The target is the glycine cleavage system H protein from Gammaproteobacteria.

Target sequence: MSNLPPQLRYTESHSWVIFEDDVLLVGITDYAQNALGDIVFVESPEDGMHYQQGQQIGMIESVKTGSDIYAPVTGKVVDVNEALINSPELINEDPYSAWIYKILPASKVEIEQLLTAKDYLNLINKN

Starting nanobody, numbered sequentially like the target: EVQLVESGGGLVQAGGSLRLSCAASGFTFSSKAMYWYRQAPGKEREWVAAISSKGDTAYADSVKGRFTISRDNSKNTVYLQMNSLKPEDTAVYYCNVAIFLRGLRYIDYWGQGTQVTVSS

Every structure here is computed, and every effect on binding comes from a calculation on the interface rather than from an experiment.

With the starting nanobody as the reference, what does A33I+Y35G+N96Q do? In CDR1, A33 rests on target D22, while Y35 hydrogen-bonds to the backbone of target P105 and lies against target K108. N96 in CDR3 hydrogen-bonds to that lysine too.

Result: The mutant is far less likely to bind, by the model, and has no reliable pose. Glycine cannot replace the tyrosine's ring or hydroxyl, a plausible cost, though any of the swaps could contribute.

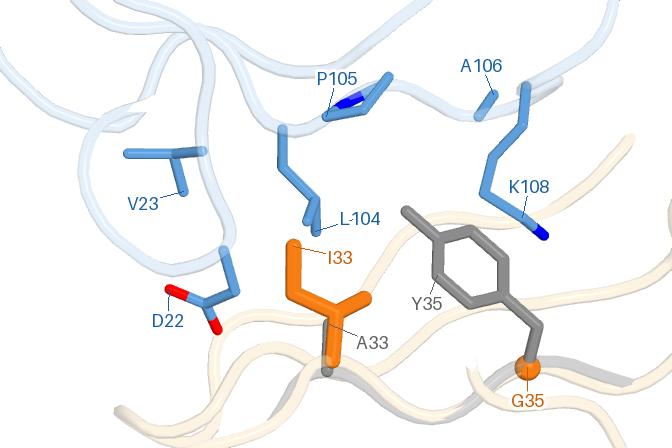
A33I and Y35G overlaid on the reference pose near target D22, P105 and K108, with old side chains gray, new ones orange and target residues blue. Dashes in these pictures mark polar contacts in a single prediction; the description keeps to bonds found in a majority of the models.

How does Y35F+D56M+F100T fare? Y35 bonds to the target's P105 backbone, D56 in CDR2 touches target V78, and F100 in CDR3 lies against target F19.

Result: A large loss of binding is predicted, with no dependable placement. Phenylalanine lacks the hydrogen-bonding hydroxyl and threonine gives up an aromatic contact, but the effects cannot be separated.

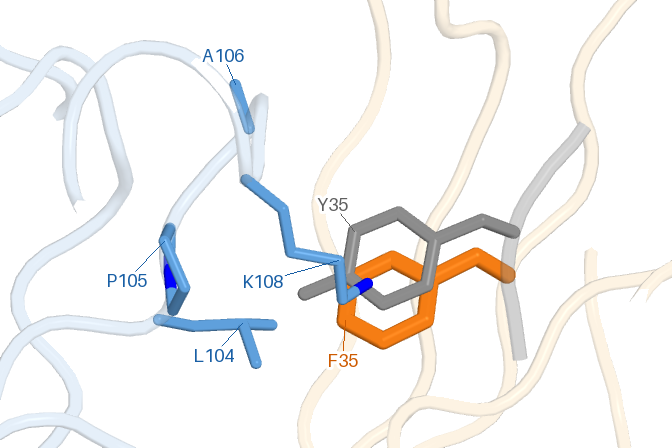
Y35F beside target P105, A106 and K108.

What about S53T alone? This CDR2 serine hydrogen-bonds to target D22 through both its backbone and its side chain.

Result: The swap is predicted to weaken binding, and the pose becomes uncertain. Threonine keeps the hydroxyl, so its branching close to the backbone may be what suits this spot poorly.

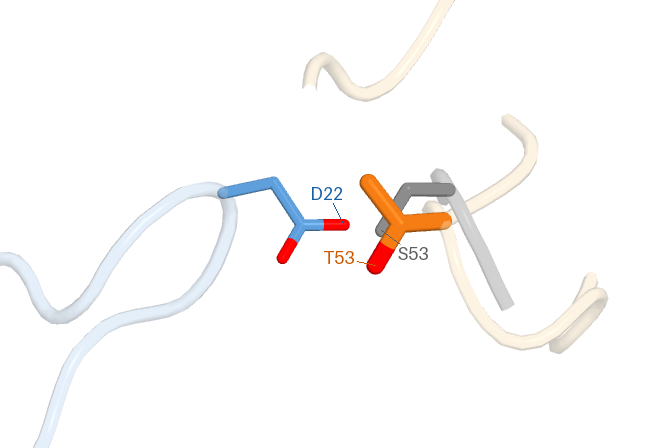
S53T next to target D22.

What happens with A33G+S53T+G103S+L104G? A33 and S53 both meet target D22. In CDR3, the backbone of G103 bonds to target R9, and the nanobody's L104 nestles among target R9, I18, F19 and I111.

Result: Binding is less likely, by the model, and no clear pose emerges. S53T is already unfavorable alone, so this says little about the other swaps.

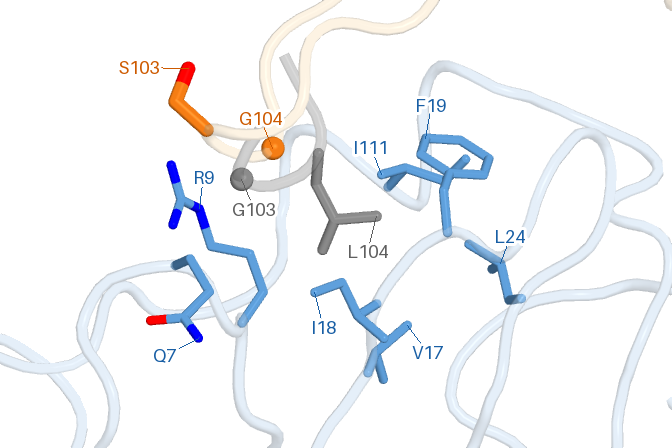
L104G and G103S overlaid on the reference pose near target R9, I18, F19 and I111.

How does the nanobody respond to A50G? This CDR2 alanine only grazes target L104 and P105.

Result: Removing one methyl group is predicted to weaken binding sharply, leaving no trustworthy pose. Such light contacts do not explain the loss. Alanine may instead help hold the nanobody's local shape, which flexible glycine could loosen.

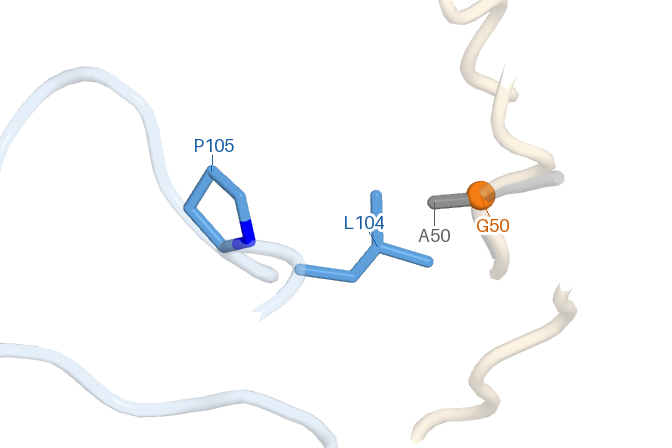
A50G near target L104 and P105.

What follows from F100L+L104R+D108N, all in CDR3? The nanobody's F100 and L104 both touch target F19, the leucine also reaching R9, I18 and I111. Its D108 forms a salt bridge with target K108.

Result: The model finds binding much less likely and cannot settle on a placement. Asparagine forfeits the salt bridge, and arginine would bring positive charge near target R9 and a hydrophobic patch. Either might matter.

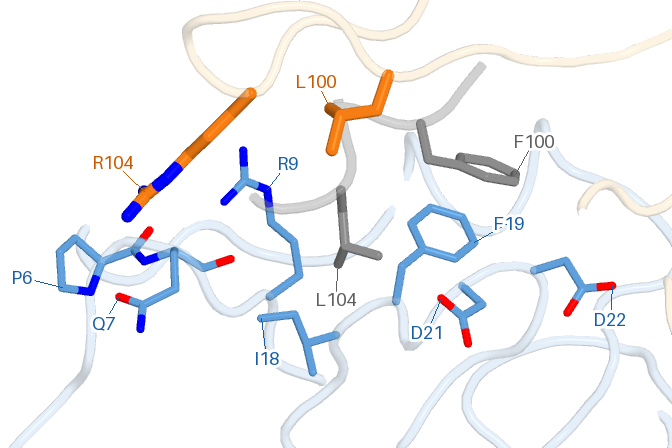
L104R and F100L overlaid on the reference pose near target R9, I18, F19 and D22.

What does D56M do by itself? The aspartate sits against target V78, with target K76 nearby.

Result: It is predicted to weaken binding greatly, and no firm pose is found. Methionine might seem a natural partner for valine, but the negative charge near K76 may count for more. This swap could also account for the earlier loss with Y35F+D56M+F100T.

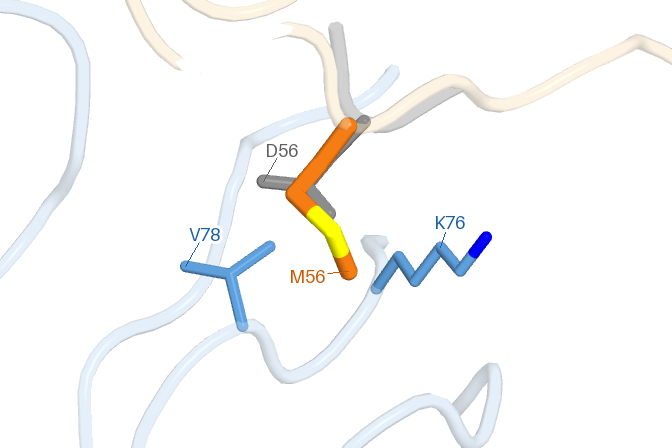
D56M beside target K76 and V78.

How does A50Y+N96H+L104S compare? A50 brushes target L104 and P105, N96 bonds to target K108, and the nanobody's L104 covers the patch around target I18 and F19.

Result: This mutant is far less likely to bind, by the model, and its position is unresolved. Tyrosine may crowd a site that held only a methyl group, though the other swaps also alter contacts.

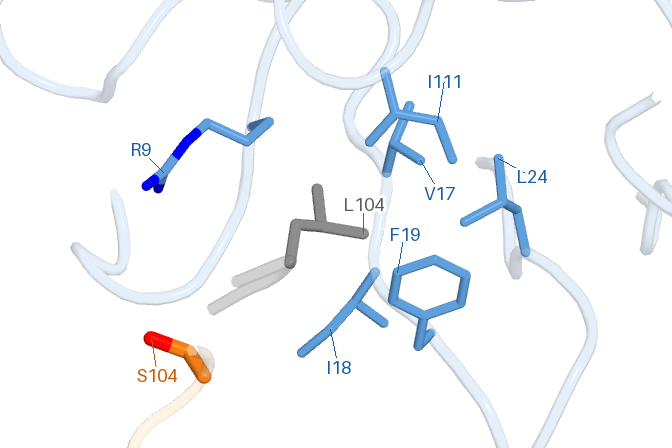
L104S overlaid on the reference pose near target R9, I18, F19 and I111.

What does A58L bring? This CDR2 alanine makes only faint contact with target H50, K76 and L104.

Result: The swap is predicted to strengthen binding greatly, and the mutant becomes the reference. Leucine presses against target H50, G75, K76 and A106, apparently filling space that alanine left empty. Farther off, the nanobody's F100 gains contact with target D21 and D22, and its Y106 with target F19, suggesting a closer overall fit.

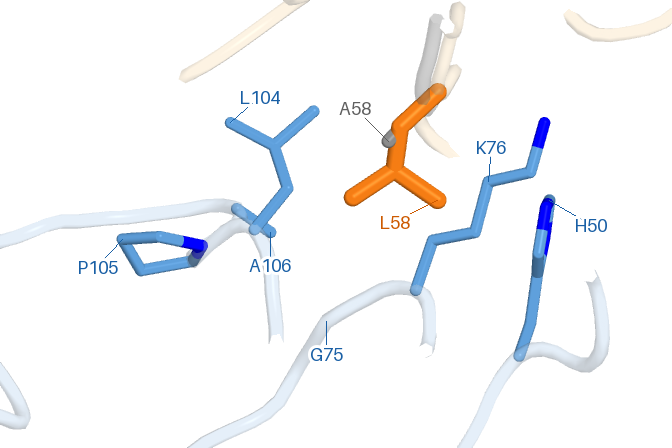
A58L among target H50, G75, K76 and A106.

With L58 in place, what comes of A33P+L101F+R105L? A33 rests on target D22 and bonds to it through the backbone. L101 and R105 in CDR3 scarcely reach target F19.

Result: Predicted binding falls steeply, without a credible pose. Proline has no backbone NH to donate and restricts the chain's shape, making it a suspect, although it is not tested alone.

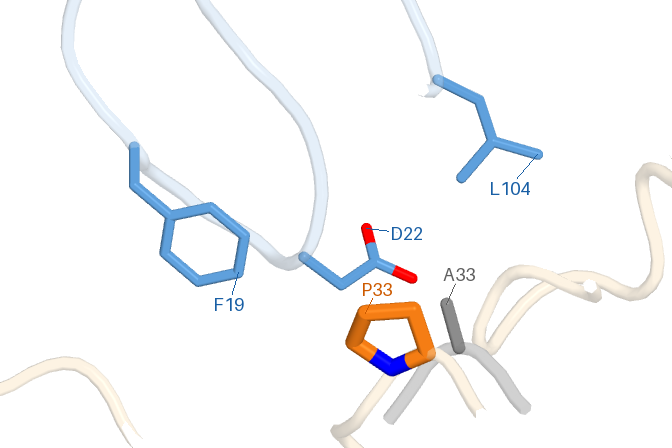
A33P near target F19, D22 and L104.

What is the effect of A98Y+G103S+D108W in CDR3? A98 touches target K108, the nanobody's D108 pairs with that lysine's charge, and the G103 backbone bonds to target R9.

Result: The combination is predicted to weaken binding severely. Y98 reaches target F19 and I111, and W108 lies on target K108 and E112, but S103 finds no lasting partner. Target K108 loses its salt bridge and its side-chain hydrogen bonds to the nanobody's N96 and Y37, the latter shifting to the lysine's backbone. The added packing probably cannot repay the lost polar contacts.

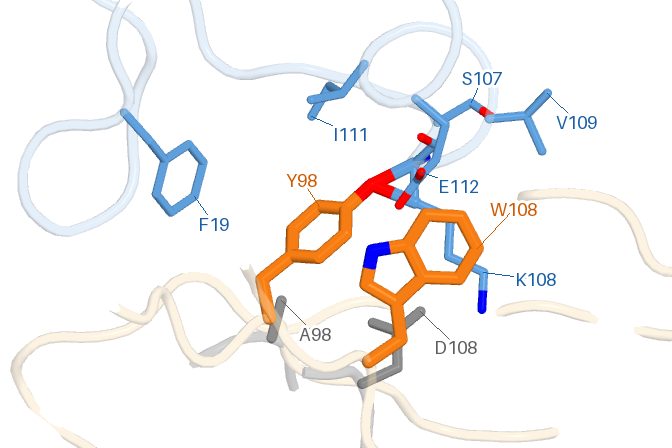
A98Y and D108W near target F19, K108, I111 and E112.

What about F100Q? The phenylalanine now spans target F19, D21 and D22.

Result: Predicted binding is essentially unchanged, and the reference stays. Glutamine keeps only the F19 contact. The nanobody's W47 picks up target S107, while its Y106 leaves target E112. An aromatic ring seems dispensable at position 100.

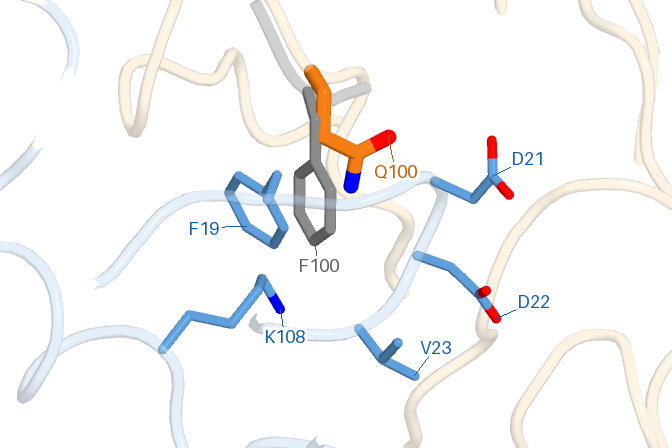
F100Q beside target F19, D21 and D22.

How does S52D+S53T+L58A+R105G turn out? In CDR2, S52 touches target L104, S53 bonds to target D22, and L58 fills the space by target H50 and K76. The nanobody's R105 skims target F19.

Result: Binding is much less likely, by the model, with no convincing placement. The mutant undoes the favorable leucine and repeats the unfavorable threonine, which may be explanation enough.

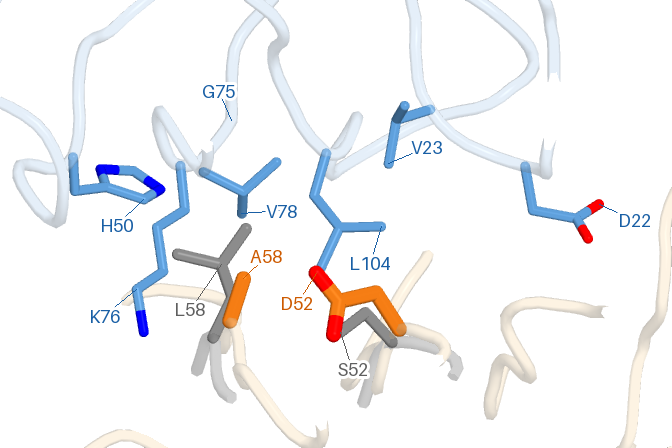
L58A and S52D near target D22, H50, K76 and L104.

What does A33S+S53V+L101V+Y106R do? A33 and S53 bond to target D22, and L101 lightly meets target F19. The nanobody's Y106 lies against target F19, K108 and E112, hydrogen-bonding to E112 and the K108 backbone.

Result: The model predicts much weaker binding and offers no secure pose. Arginine beside target K108 could be repelled, and valine branches as threonine does at position 53, but neither swap is isolated.

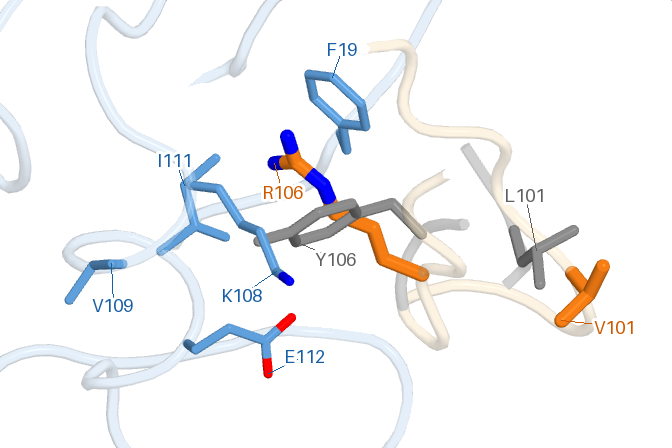
Y106R and L101V near target F19, K108 and E112.

Where does A33S+D56Y+L58V lead? A33 meets target D22, D56 touches target V78, and L58 contacts target H50, G75, K76 and A106.

Result: These swaps are predicted to weaken binding substantially, and the placement is unreliable. Position 56 again loses its charge, and valine may be too short to fill leucine's space.

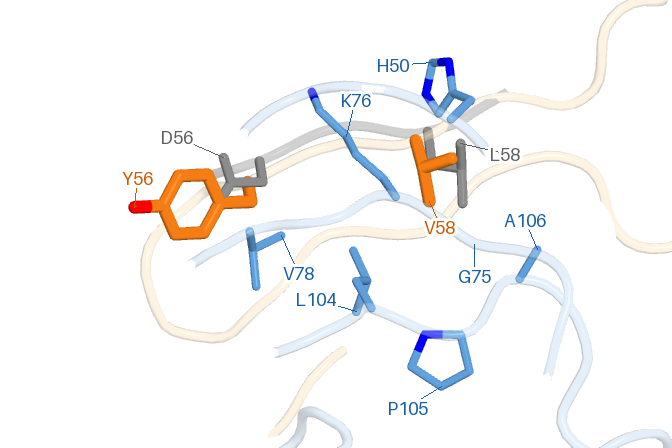
L58V and D56Y near target H50, K76, V78 and A106.

How does Y35W+F100Q+R105E perform? Y35 bonds to the target's P105 backbone and leans on target K108. F100 covers target F19, D21 and D22, and the nanobody's R105 hardly touches F19.

Result: The mutant is more likely to bind, by the model, and becomes the reference. W35 hydrogen-bonds to the backbones of target P105 and A106 and packs against P105 and K108. Q100 still touches target F19, E105 has no stable partner, and Y37 shifts its bond to the target's K108 backbone.

Since F100Q alone makes little difference, the gain probably comes from the other swaps. Tryptophan offers a broader ring while keeping a hydrogen-bond donor, though a contribution from the charge reversal cannot be excluded.

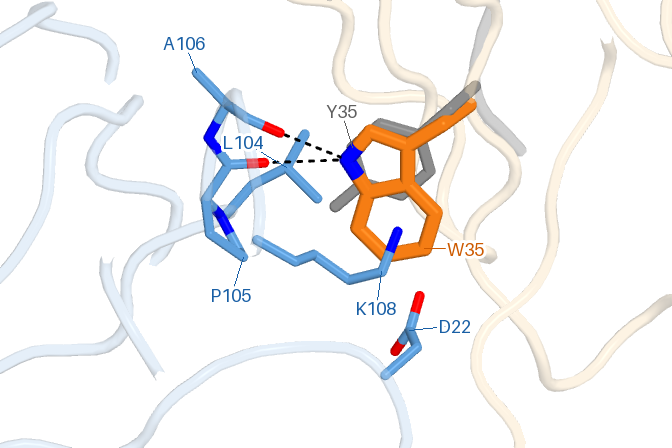
Y35W beside target P105, A106 and K108.

On this reference, what does S53Y+K54S+G103L+L104G do? S53 bonds to target D22, and its neighbor K54 has no regular contact. G103 now just brushes target Q7, I18 and F19, while the nanobody's L104 lies among target R9, V17, I18, F19 and I111.

Result: Together the swaps are predicted to strengthen binding, and all are carried forward. L103 packs against target Q7 and I18, and G104 makes a backbone-to-backbone hydrogen bond with target F19. Neither Y53 nor S54 holds a steady contact, but target D22 gains a salt bridge from the nanobody's K32 and packing from W35. D56 forms a salt bridge with target K76.

Moving the leucine one place may let CDR3 lie closer to the target's strand, though no single swap can be credited. L104G also appeared in a less favorable mutant, so its value may depend on its neighbors.

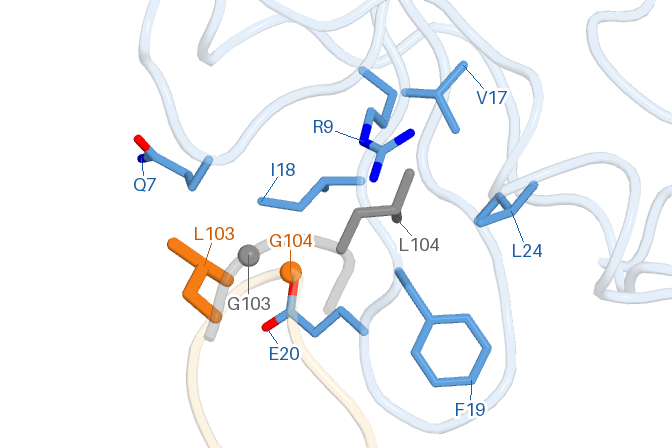
L104G and G103L near target Q7, I18 and F19.

What happens with Y106D? The nanobody's tyrosine rests against target F19 and K108.

Result: The swap is predicted to weaken binding greatly, so the reference stands. Aspartate keeps only the F19 contact and forms no salt bridge with the lysine. The nanobody's Q100 loses hydrogen bonds to the target's F19 and D21 backbones, and T57 loses its bond to target K76. The ring probably steadies the wider interface in a way a short acid cannot.

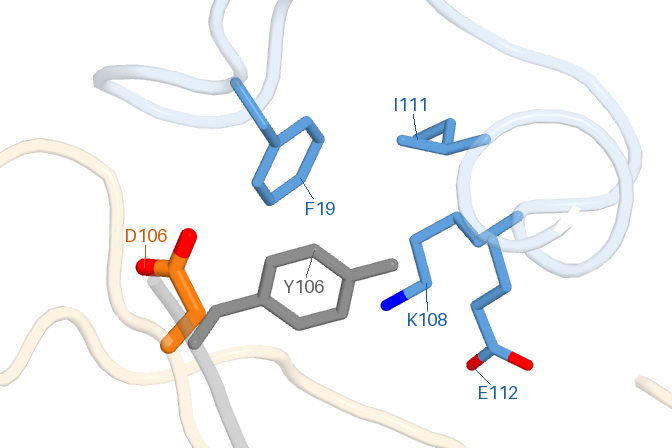
Y106D near target F19, K108 and E112.

The best design overall carries Y35W+S53Y+K54S+A58L+F100Q+G103L+L104G+R105E. It has a confidently modelled interface and is predicted to bind far more strongly than the starting nanobody.

Final sequence: EVQLVESGGGLVQAGGSLRLSCAASGFTFSSKAMWWYRQAPGKEREWVAAISYSGDTLYADSVKGRFTISRDNSKNTVYLQMNSLKPEDTAVYYCNVAIQLRLGEYIDYWGQGTQVTVSS

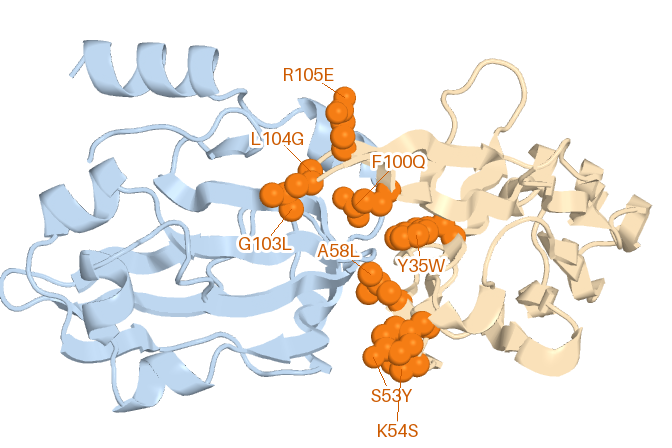
The final complex, with the target pale blue, the nanobody pale orange and side chains that differ from the start as orange spheres.

The predictions favor a binder that surrounds target K108 with an acid at position 108, a hydrogen-bonding asparagine at 96, and aromatic rings at 35, 37 and 106. At 35 they favor a ring that can also bond to the target backbone, as tryptophan does. Near target K76, they favor leucine at 58 for packing and aspartate at 56 for charge. Target D22 is held by K32 and a small A33, while the target's Q7, I18 and F19 are met by L103 and G104 as a pair, with glutamine at 100 bonding to nearby backbone.

The clearest things to avoid, by the model, are glycine at 50, threonine at 53, methionine at 56 and aspartate at 106. Shortening L58 or trading the polar contacts around target K108 for bulk also looks unfavorable.